# Side-chain swaps in a minibinder for Bilophila lysozyme

The target is lysozyme from Bilophila.

Target sequence: MIRTEWEGFSPTPYLCPAGYWTIGYGHLCDKDHSPITREQGGRYLAEDLLDALRDVERLAPNLKDEPDHRAIACASWIMNLGKGNFASSTMLKRIREGKWEAAAKEMKRWDKVTVGGKKKPFRALTRRRLTEAHLFLTGEVKTFL

Starting binder: HKSRAEEAIEAVVEIFPLYADEFVELIKKNKDNFVSIDAKGKSNLQVLMDAISLAKKLYEELF

Here is the predicted structure of the unmutated complex.
Amino acid sequence: MIRTEWEGFSPTPYLCPAGYWTIGYGHLCDKDHSPITREQGGRYLAEDLLDALRDVERLAPNLKDEPDHRAIACASWIMNLGKGNFASSTMLKRIREGKWEAAAKEMKRWDKVTVGGKKKPFRALTRRRLTEAHLFLTGEVKTFL
Amino acid sequence: HKSRAEEAIEAVVEIFPLYADEFVELIKKNKDNFVSIDAKGKSNLQVLMDAISLAKKLYEELF
Repeated sequence: MIRTEWEGFSPTPYLCPAGYWTIGYGHLCDKDHSPITREQGGRYLAEDLLDALRDVERLAPNLKDEPDHRAIACASWIMNLGKGNFASSTMLKRIREGKWEAAAKEMKRWDKVTVGGKKKPFRALTRRRLTEAHLFLTGEVKTFL
Repeated sequence: HKSRAEEAIEAVVEIFPLYADEFVELIKKNKDNFVSIDAKGKSNLQVLMDAISLAKKLYEELF
């Protein structure tokens, strides 16, 4: 039952790699959440994306007139890792300094899950972070295998 | 010729196709609504957020 948002829509709750229950396109939910349609999944995605973009606007206001791909990459990262992690991150410090390459390097570091009390890279998270970092820097959506 | 709001939505659609086929279809079916978003005097981020807010409203009206 563990899967990632990159694997597509789920009409029923599933565990993400970090151990949270999620539904649809990675929407946080209770484990007993009722099944949803693709349309409800789309609504949740729009809601979660808007919430993440509000976090970007509040925490990284210097992105407001950058190309959209920078804010969208950050929003994807926030949707996956949470606004608390974003707010306290070295990544955000580099963003506020306008150091795009350094920020992308910091984005990529957030690819670990806790296994047996130790943090280890999780391949699906590594791929997502690479896609998000590339998008942030270049505006290109690139799939990493 | 594309509006700023259309460009913002196309960027979202390009990035999230694995997540939201229905989001893509919503935007396609309601293109005129998205074209009507006023972008004058707004930052890129404000236009993007307005476009996503419209998508959310359209889903709420359908469900």

All structures and binding effects described here are computed, and none has been measured.

## Leu45Phe + Leu48Ile

Q: Binder Leu45 rests against target Glu57 and Lys64, and binder Leu48 against target Leu53 and Ile72. What happens when both leucines change shape?

A: The variant ranks far lower than the start. Phe45 reaches additional target residues but loses the backbone hydrogen bond to Lys64, as does binder Asn44. Ile48 trades target Leu53 for Asp68. The bulky ring may push the backbones apart, though either swap could be responsible.

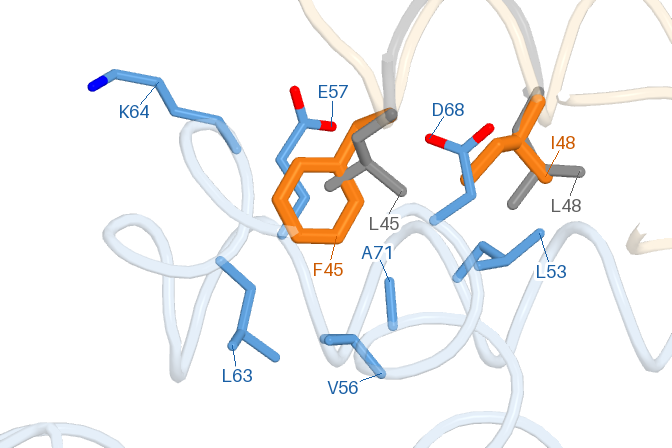
Leu45Phe + Leu48Ile near target Leu53, Glu57 and Lys64, with old side chains gray, new ones orange and target residues blue. These views use one predicted model apiece and draw its polar contacts as dashes; the text follows the consensus of the predictions, so the two can differ.

## Ile52Met + Tyr59Ile

Q: Binder Ile52 meets target Ala46, Leu49 and Leu50, while Tyr59, farther along helix 3, covers target Glu39, Gly42 and Arg43. How do methionine and isoleucine compare?

A: This pair is predicted to bind much more tightly and becomes the baseline. Met52 keeps the same partners, Ile59 lets go of target Arg43, and binder Ala8 gains a backbone hydrogen bond to target Asp68. A smaller residue over target Gly42 may help the binder settle, but the swaps are not tested separately.

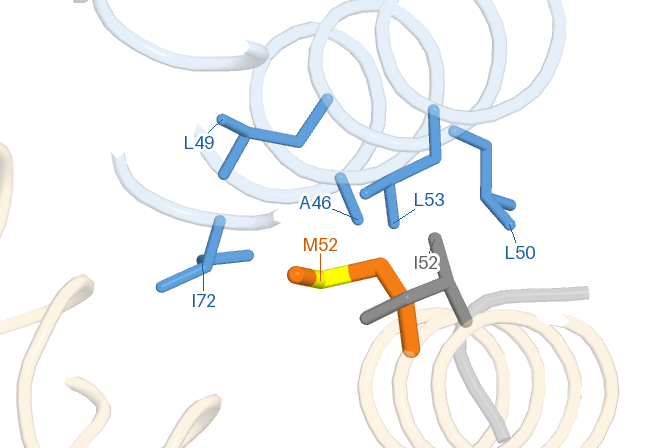
Ile52Met beside target Ala46, Leu49 and Leu50.

## Glu22Asp + Ile59Phe

Q: Glu22, in binder helix 2, hydrogen-bonds to target Tyr25 and forms a salt bridge with Arg38. What if it shortens while Ile59, against target Glu39 and Gly42, turns aromatic?

A: The combination is computed to be strongly unfavorable. Asp22 keeps the hydrogen bond but loses the salt bridge, probably for lack of reach. Phe59 adds contact with target Arg43, yet may bring back the bulk of the original tyrosine.

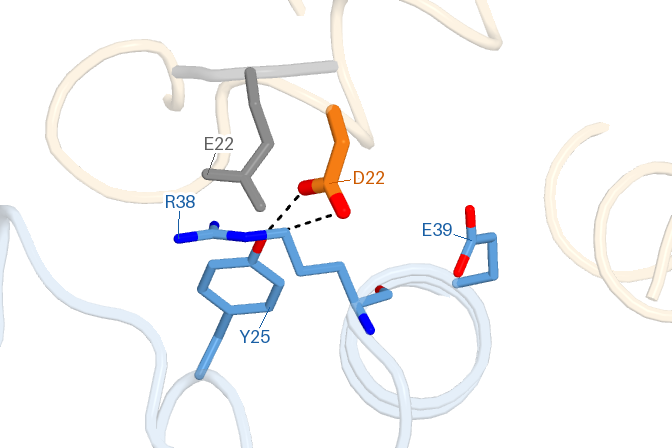
Glu22Asp with target Tyr25, Arg38 and Glu39.

## Glu7Asp + Ala8Ser + Phe23Met

Q: In binder helix 1, Glu7 lies near the like-charged target Asp68, which bonds to the backbone of binder Ala8. Binder Phe23 touches target Tyr25 and Gly42. What comes of swapping all three?

A: Predicted binding is far weaker. Asp7 only grazes Asp68, and Ser8 hydrogen-bonds to it. Met23 loses Tyr25, suggesting that a flexible chain is a poor substitute for a ring there.

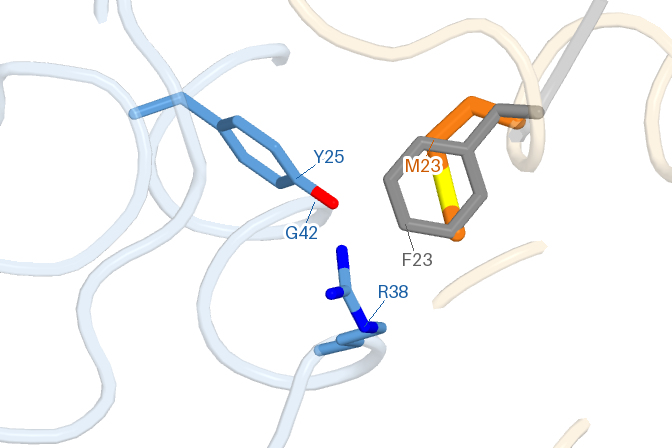
Phe23Met near target Tyr25, Arg38 and Gly42.

## Glu14Ile + Ser43Lys

Q: Binder Glu14 skims target Leu135, Gly139 and Val141, and Ser43, in a binder loop, touches target Lys64. How do isoleucine and lysine fare?

A: They rank far below the baseline. The binder cannot be placed reliably, so contacts offer no explanation. Repulsion between the new lysine and target Lys64 is only a guess.

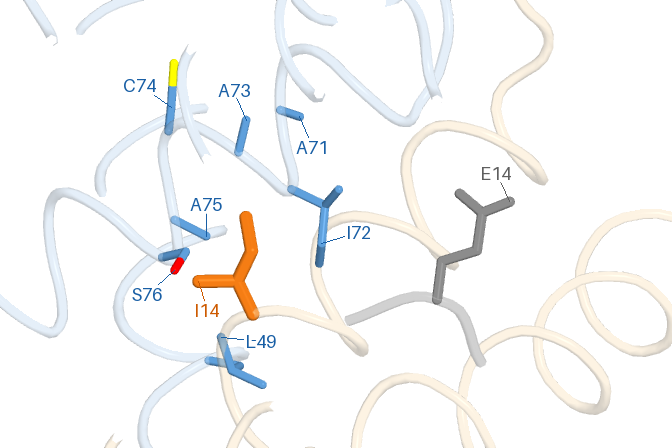
Glu14Ile, laid onto the baseline's pose, with target Leu49, Ile72 and Ser76.

## Leu18Met + Ala20Met + Asp21Glu

Q: Binder Leu18 nestles among target Trp6, Thr131 and Val141, binder Ala20 meets target Tyr25, and binder Asp21 has no lasting partner. What do longer side chains do?

A: They are predicted to diminish binding sharply. Met18 gains a backbone hydrogen bond to Trp6 but loses Thr131, and Glu21 brushes target Thr4. Met20 spreads over target Tyr25 and Gly42 just as binder Phe23 loses both, so it may be crowding out that ring.

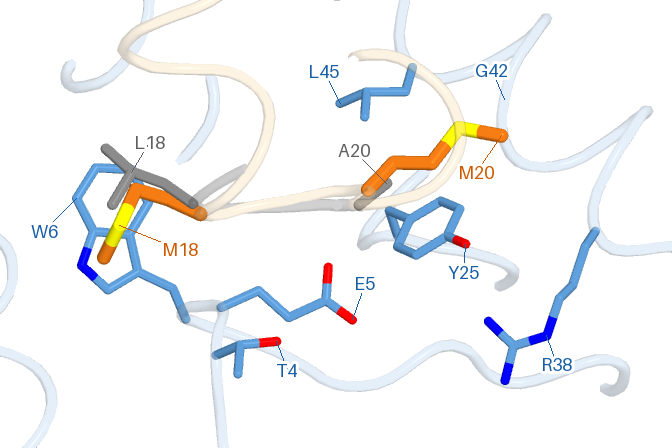
Leu18Met + Ala20Met near target Trp6, Tyr25 and Gly42.

## Glu22Arg + Ile59Val

Q: Binder Glu22 pairs with target Arg38 and Tyr25, and binder Ile59 lies over target Glu39 and Gly42. What if the first reverses charge and the second shrinks?

A: The result ranks much lower. Arg22 finds a salt bridge with Glu39 but abandons both former partners, while Val59 touches only target Arg43. The new ion pair apparently cannot repay those losses.

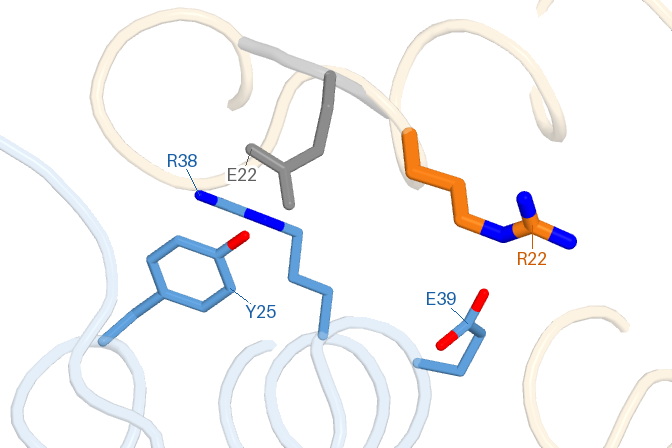
Glu22Arg among target Tyr25, Arg38 and Glu39.

## Asp21Pro + Val47Ile + Met52Ile

Q: Binder Asp21 and Val47 make no consistent contact, whereas Met52 sits against target Ala46, Leu49 and Leu50. Does changing this trio matter?

A: The variant is predicted to bind more weakly. Pro21 and Ile47 stay clear of the target and Ile52 keeps the same neighbors, so local contacts do not explain the drop. Elsewhere, binder Ala8 loses its bond to target Asp68, perhaps through a small change in seating.

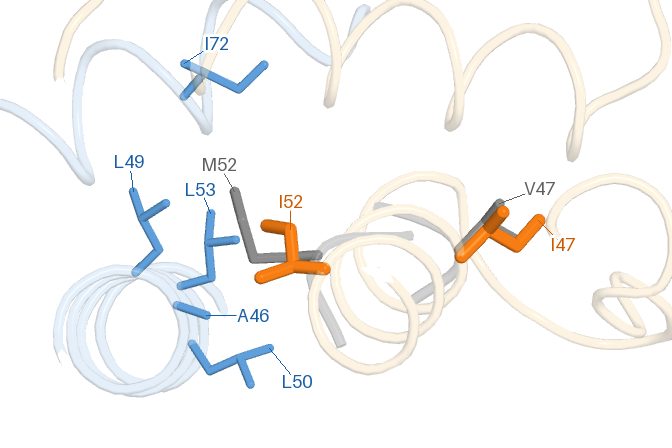
Met52Ile + Val47Ile with target Ala46, Leu49 and Leu50.

## Glu14Arg + Glu22Gln + Glu60Asp

Q: Binder Glu14 lies near target Gly139, Glu22 holds target Tyr25 and Arg38, and Glu60 touches target Arg43. What follows when these glutamates are replaced?

A: The change is computed to be unfavorable, and the binder shifts position. Arg14 hydrogen-bonds to the Gly139 backbone and Asp60 forms a salt bridge with Arg43, but neutral Gln22 hardly reaches Arg38. Losing that anchor plausibly outweighs the gains.

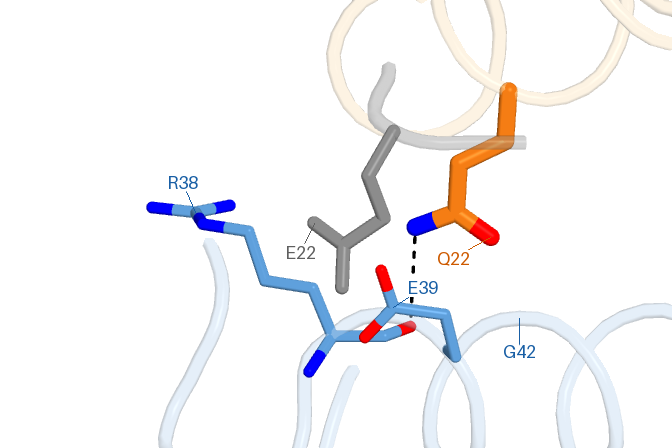
Glu22Gln near target Arg38, Glu39 and Gly42, with the old binder laid onto the new pose.

## Phe23Met + Lys56Glu

Q: Binder Phe23 leans on target Tyr25 and Gly42, while Lys56 touches target Arg43 and Ala46 and forms a salt bridge with Glu47. How do methionine and glutamate perform here?

A: Predicted binding falls steeply. Glu56 puts a negative charge beside Glu47, probably turning attraction into repulsion. Met23 again loses Tyr25, so both swaps may contribute.

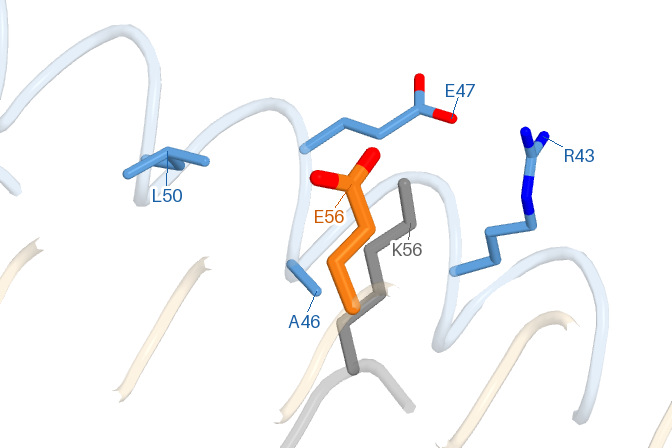
Lys56Glu beside target Arg43, Ala46 and Glu47.

## Ala8Lys + Glu14Asp + Leu45Gln

Q: Binder Ala8 bonds to target Asp68, Glu14 grazes the target around Gly139, and binder Leu45 sits among target Leu53, Val56, Glu57 and Lys64. What is the effect of these polar replacements?

A: The variant ranks far lower, with no dependable bound arrangement to inspect. Glutamine may suit the partly hydrophobic site poorly, and lysine may not fit where alanine did.

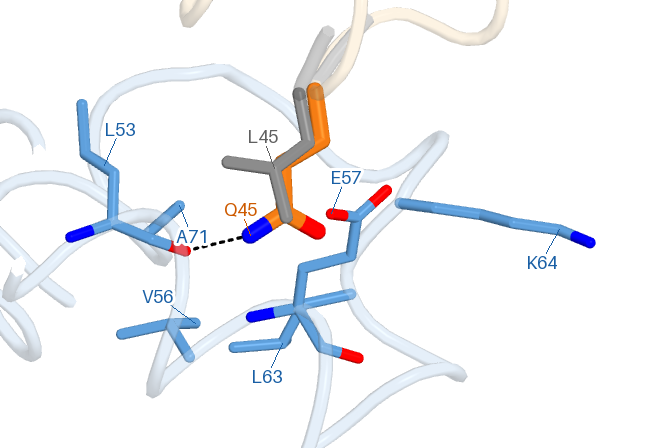
Leu45Gln with target Leu53, Val56, Glu57 and Lys64.

## Ile15Val + Glu22Phe + Phe63Ala

Q: Binder Ile15 touches target Ile72, Glu22 links to target Tyr25 and Arg38, and Phe63 meets target Glu39. What if two shrink and the acid becomes a ring?

A: Together they are predicted to diminish binding. Val15 adds target Leu135, and Ala63 just brushes target Arg43. Phe22 moves to target Glu39 and Gly42, giving up the hydrogen bond and salt bridge, which is a likely cost.

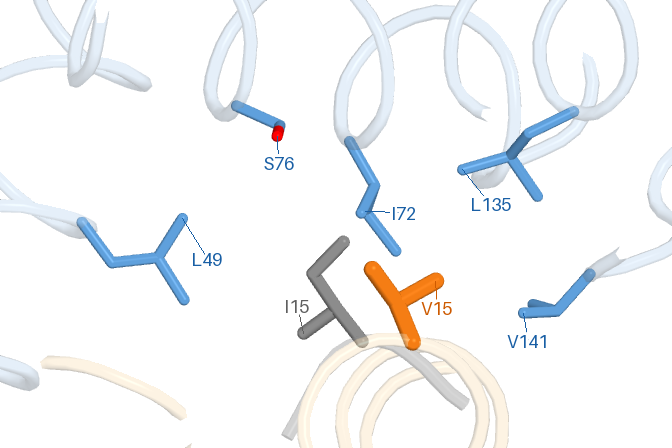
Ile15Val near target Ile72 and Leu135.

## Phe23Tyr + Leu45Ile

Q: Binder Phe23 contacts target Tyr25 and Gly42, and binder Leu45 contacts target Leu53, Val56, Glu57 and Lys64. How do two conservative swaps compare?

A: They rank lower. Tyr23 keeps its partners and adds a hydrogen bond to the target Arg38 backbone. Ile45, however, loses Leu53, Val56 and the backbone bond to Lys64, suggesting that this site prefers leucine's shape.

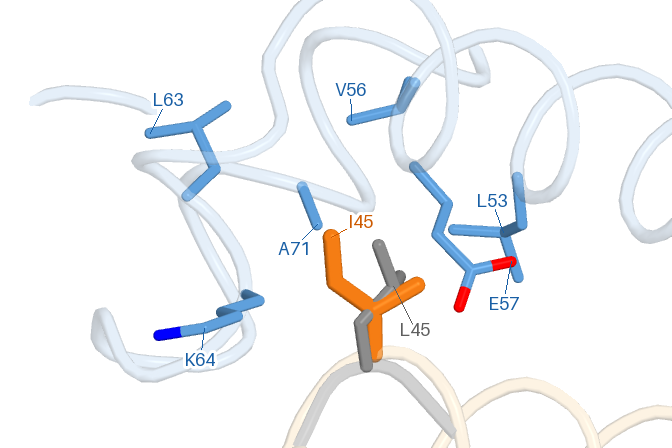
Leu45Ile among target Leu53, Val56, Leu63 and Lys64.

## Glu14Lys + Asp21Pro + Phe63Gln

Q: Binder Glu14 lightly touches target Leu135, Gly139 and Val141. Binder Asp21 has no regular partner, and Phe63 rests on target Glu39. What do lysine, proline and glutamine bring?

A: The set is predicted to boost binding and becomes the baseline. Lys14 hydrogen-bonds to the Gly139 backbone and lies along Val141, which plausibly suits its long, amine-tipped chain. Pro21 stays off the target, Gln63 skims target Arg43, and binder Leu62 picks up Glu39. No single swap can claim the credit.

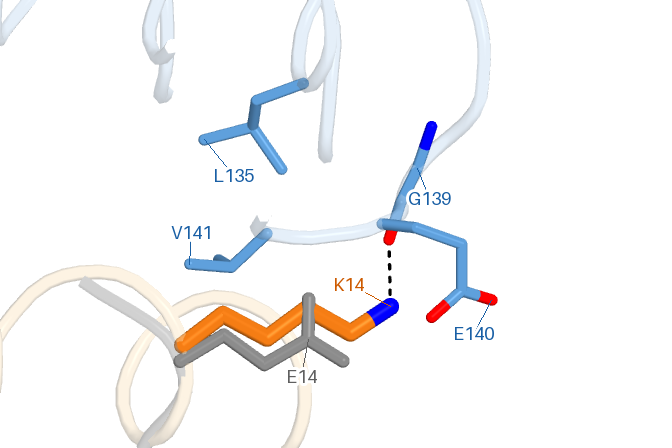
Glu14Lys beside target Leu135, Gly139 and Val141.

## Ile9Tyr + Pro17Ser

Q: Neither Ile9 nor Pro17, both in binder helix 1, consistently touches the target. Does replacing them make a difference?

A: This variant ranks higher and is carried forward. Tyr9 makes no lasting contact, and Ser17 only grazes target Val141. Nearby, binder Ile15, Leu18 and Tyr19 gain contacts with target Leu49, Thr131 and Ser76, respectively. The benefit looks indirect, perhaps because removing proline relaxes the helix.

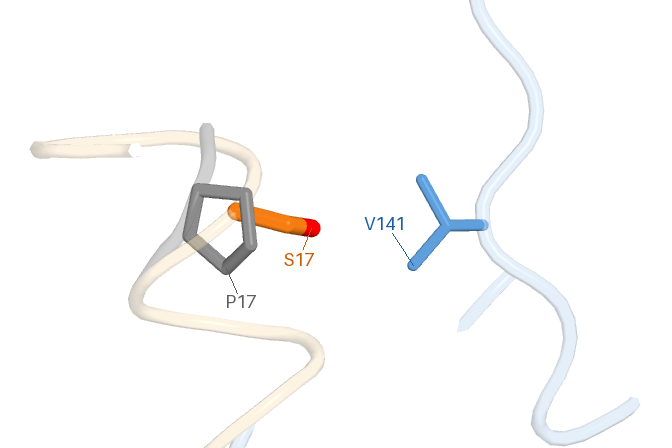
Pro17Ser near target Val141.

## Met52Ile + Gln63Asn

Q: Binder Met52 covers target Ala46, Leu49 and Leu50, and Gln63 now hydrogen-bonds to target Arg43. What happens when both get shorter?

A: Predicted binding is essentially unchanged, and the baseline stays. Ile52 keeps the same partners, while Asn63 loses the bond and brushes target Glu39. Position 52 seems to tolerate either residue, hinting that Tyr59Ile mattered more in the earlier pair.

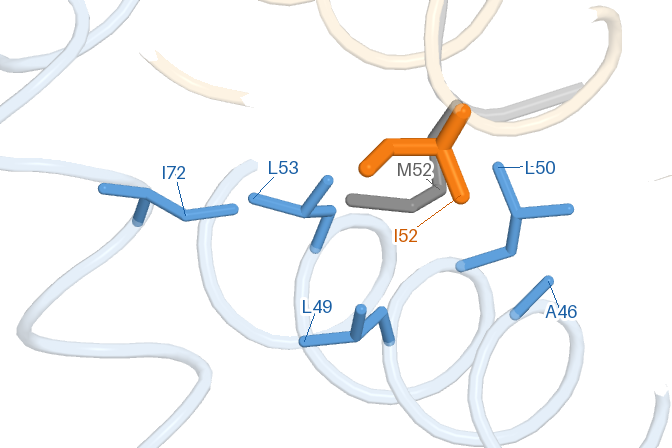
Met52Ile with target Ala46, Leu49 and Leu50.

## What this target wants

The best design carries Ile9Tyr + Glu14Lys + Pro17Ser + Asp21Pro + Ile52Met + Tyr59Ile + Phe63Gln. It ranks far above the start, with a confidently modelled interface.

Final binder: HKSRAEEAYEAVVKIFSLYAPEFVELIKKNKDNFVSIDAKGKSNLQVLMDAMSLAKKLIEELQ

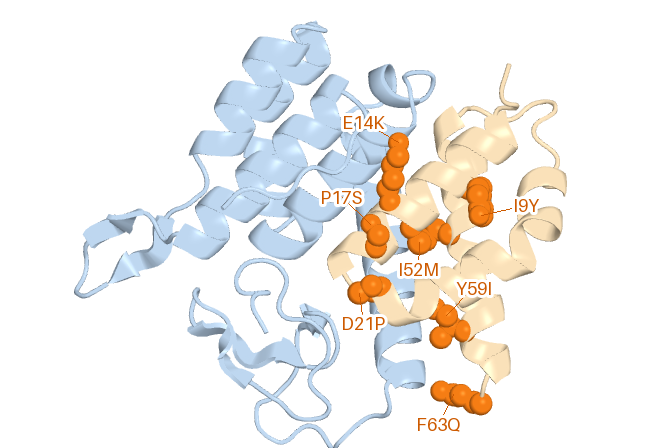
The final complex, with the target pale blue, the binder pale orange and side chains that differ from the start as orange spheres.

The predictions favor a hydrophobic face on binder helix 3, where Leu45, Leu48, Met49 and methionine or isoleucine at 52 cover the target around Leu49, Leu53 and Ile72. Isoleucine at 59 suits the surface over target Gly42. Binder Ile15, Phe16, Leu18 and Tyr19 extend the packing toward target Trp6, and an aromatic ring at 23 meets target Tyr25.

Polar contacts frame this core. The favored design pairs binder Glu22 with target Arg38 and Tyr25, binder Lys56 with target Glu47, and binder Lys14 with the target Gly139 backbone. Binder Asn44 and Leu45 make backbone hydrogen bonds to target Lys64.

Because the swaps come in groups, lessons about single positions remain inferences. Still, the predictions disfavor replacing binder Glu22 or Leu45, reversing the charge at 56, putting methionine at 20 or 23, and using a ring or valine at 59. New contacts seldom appear to help when they displace these anchors.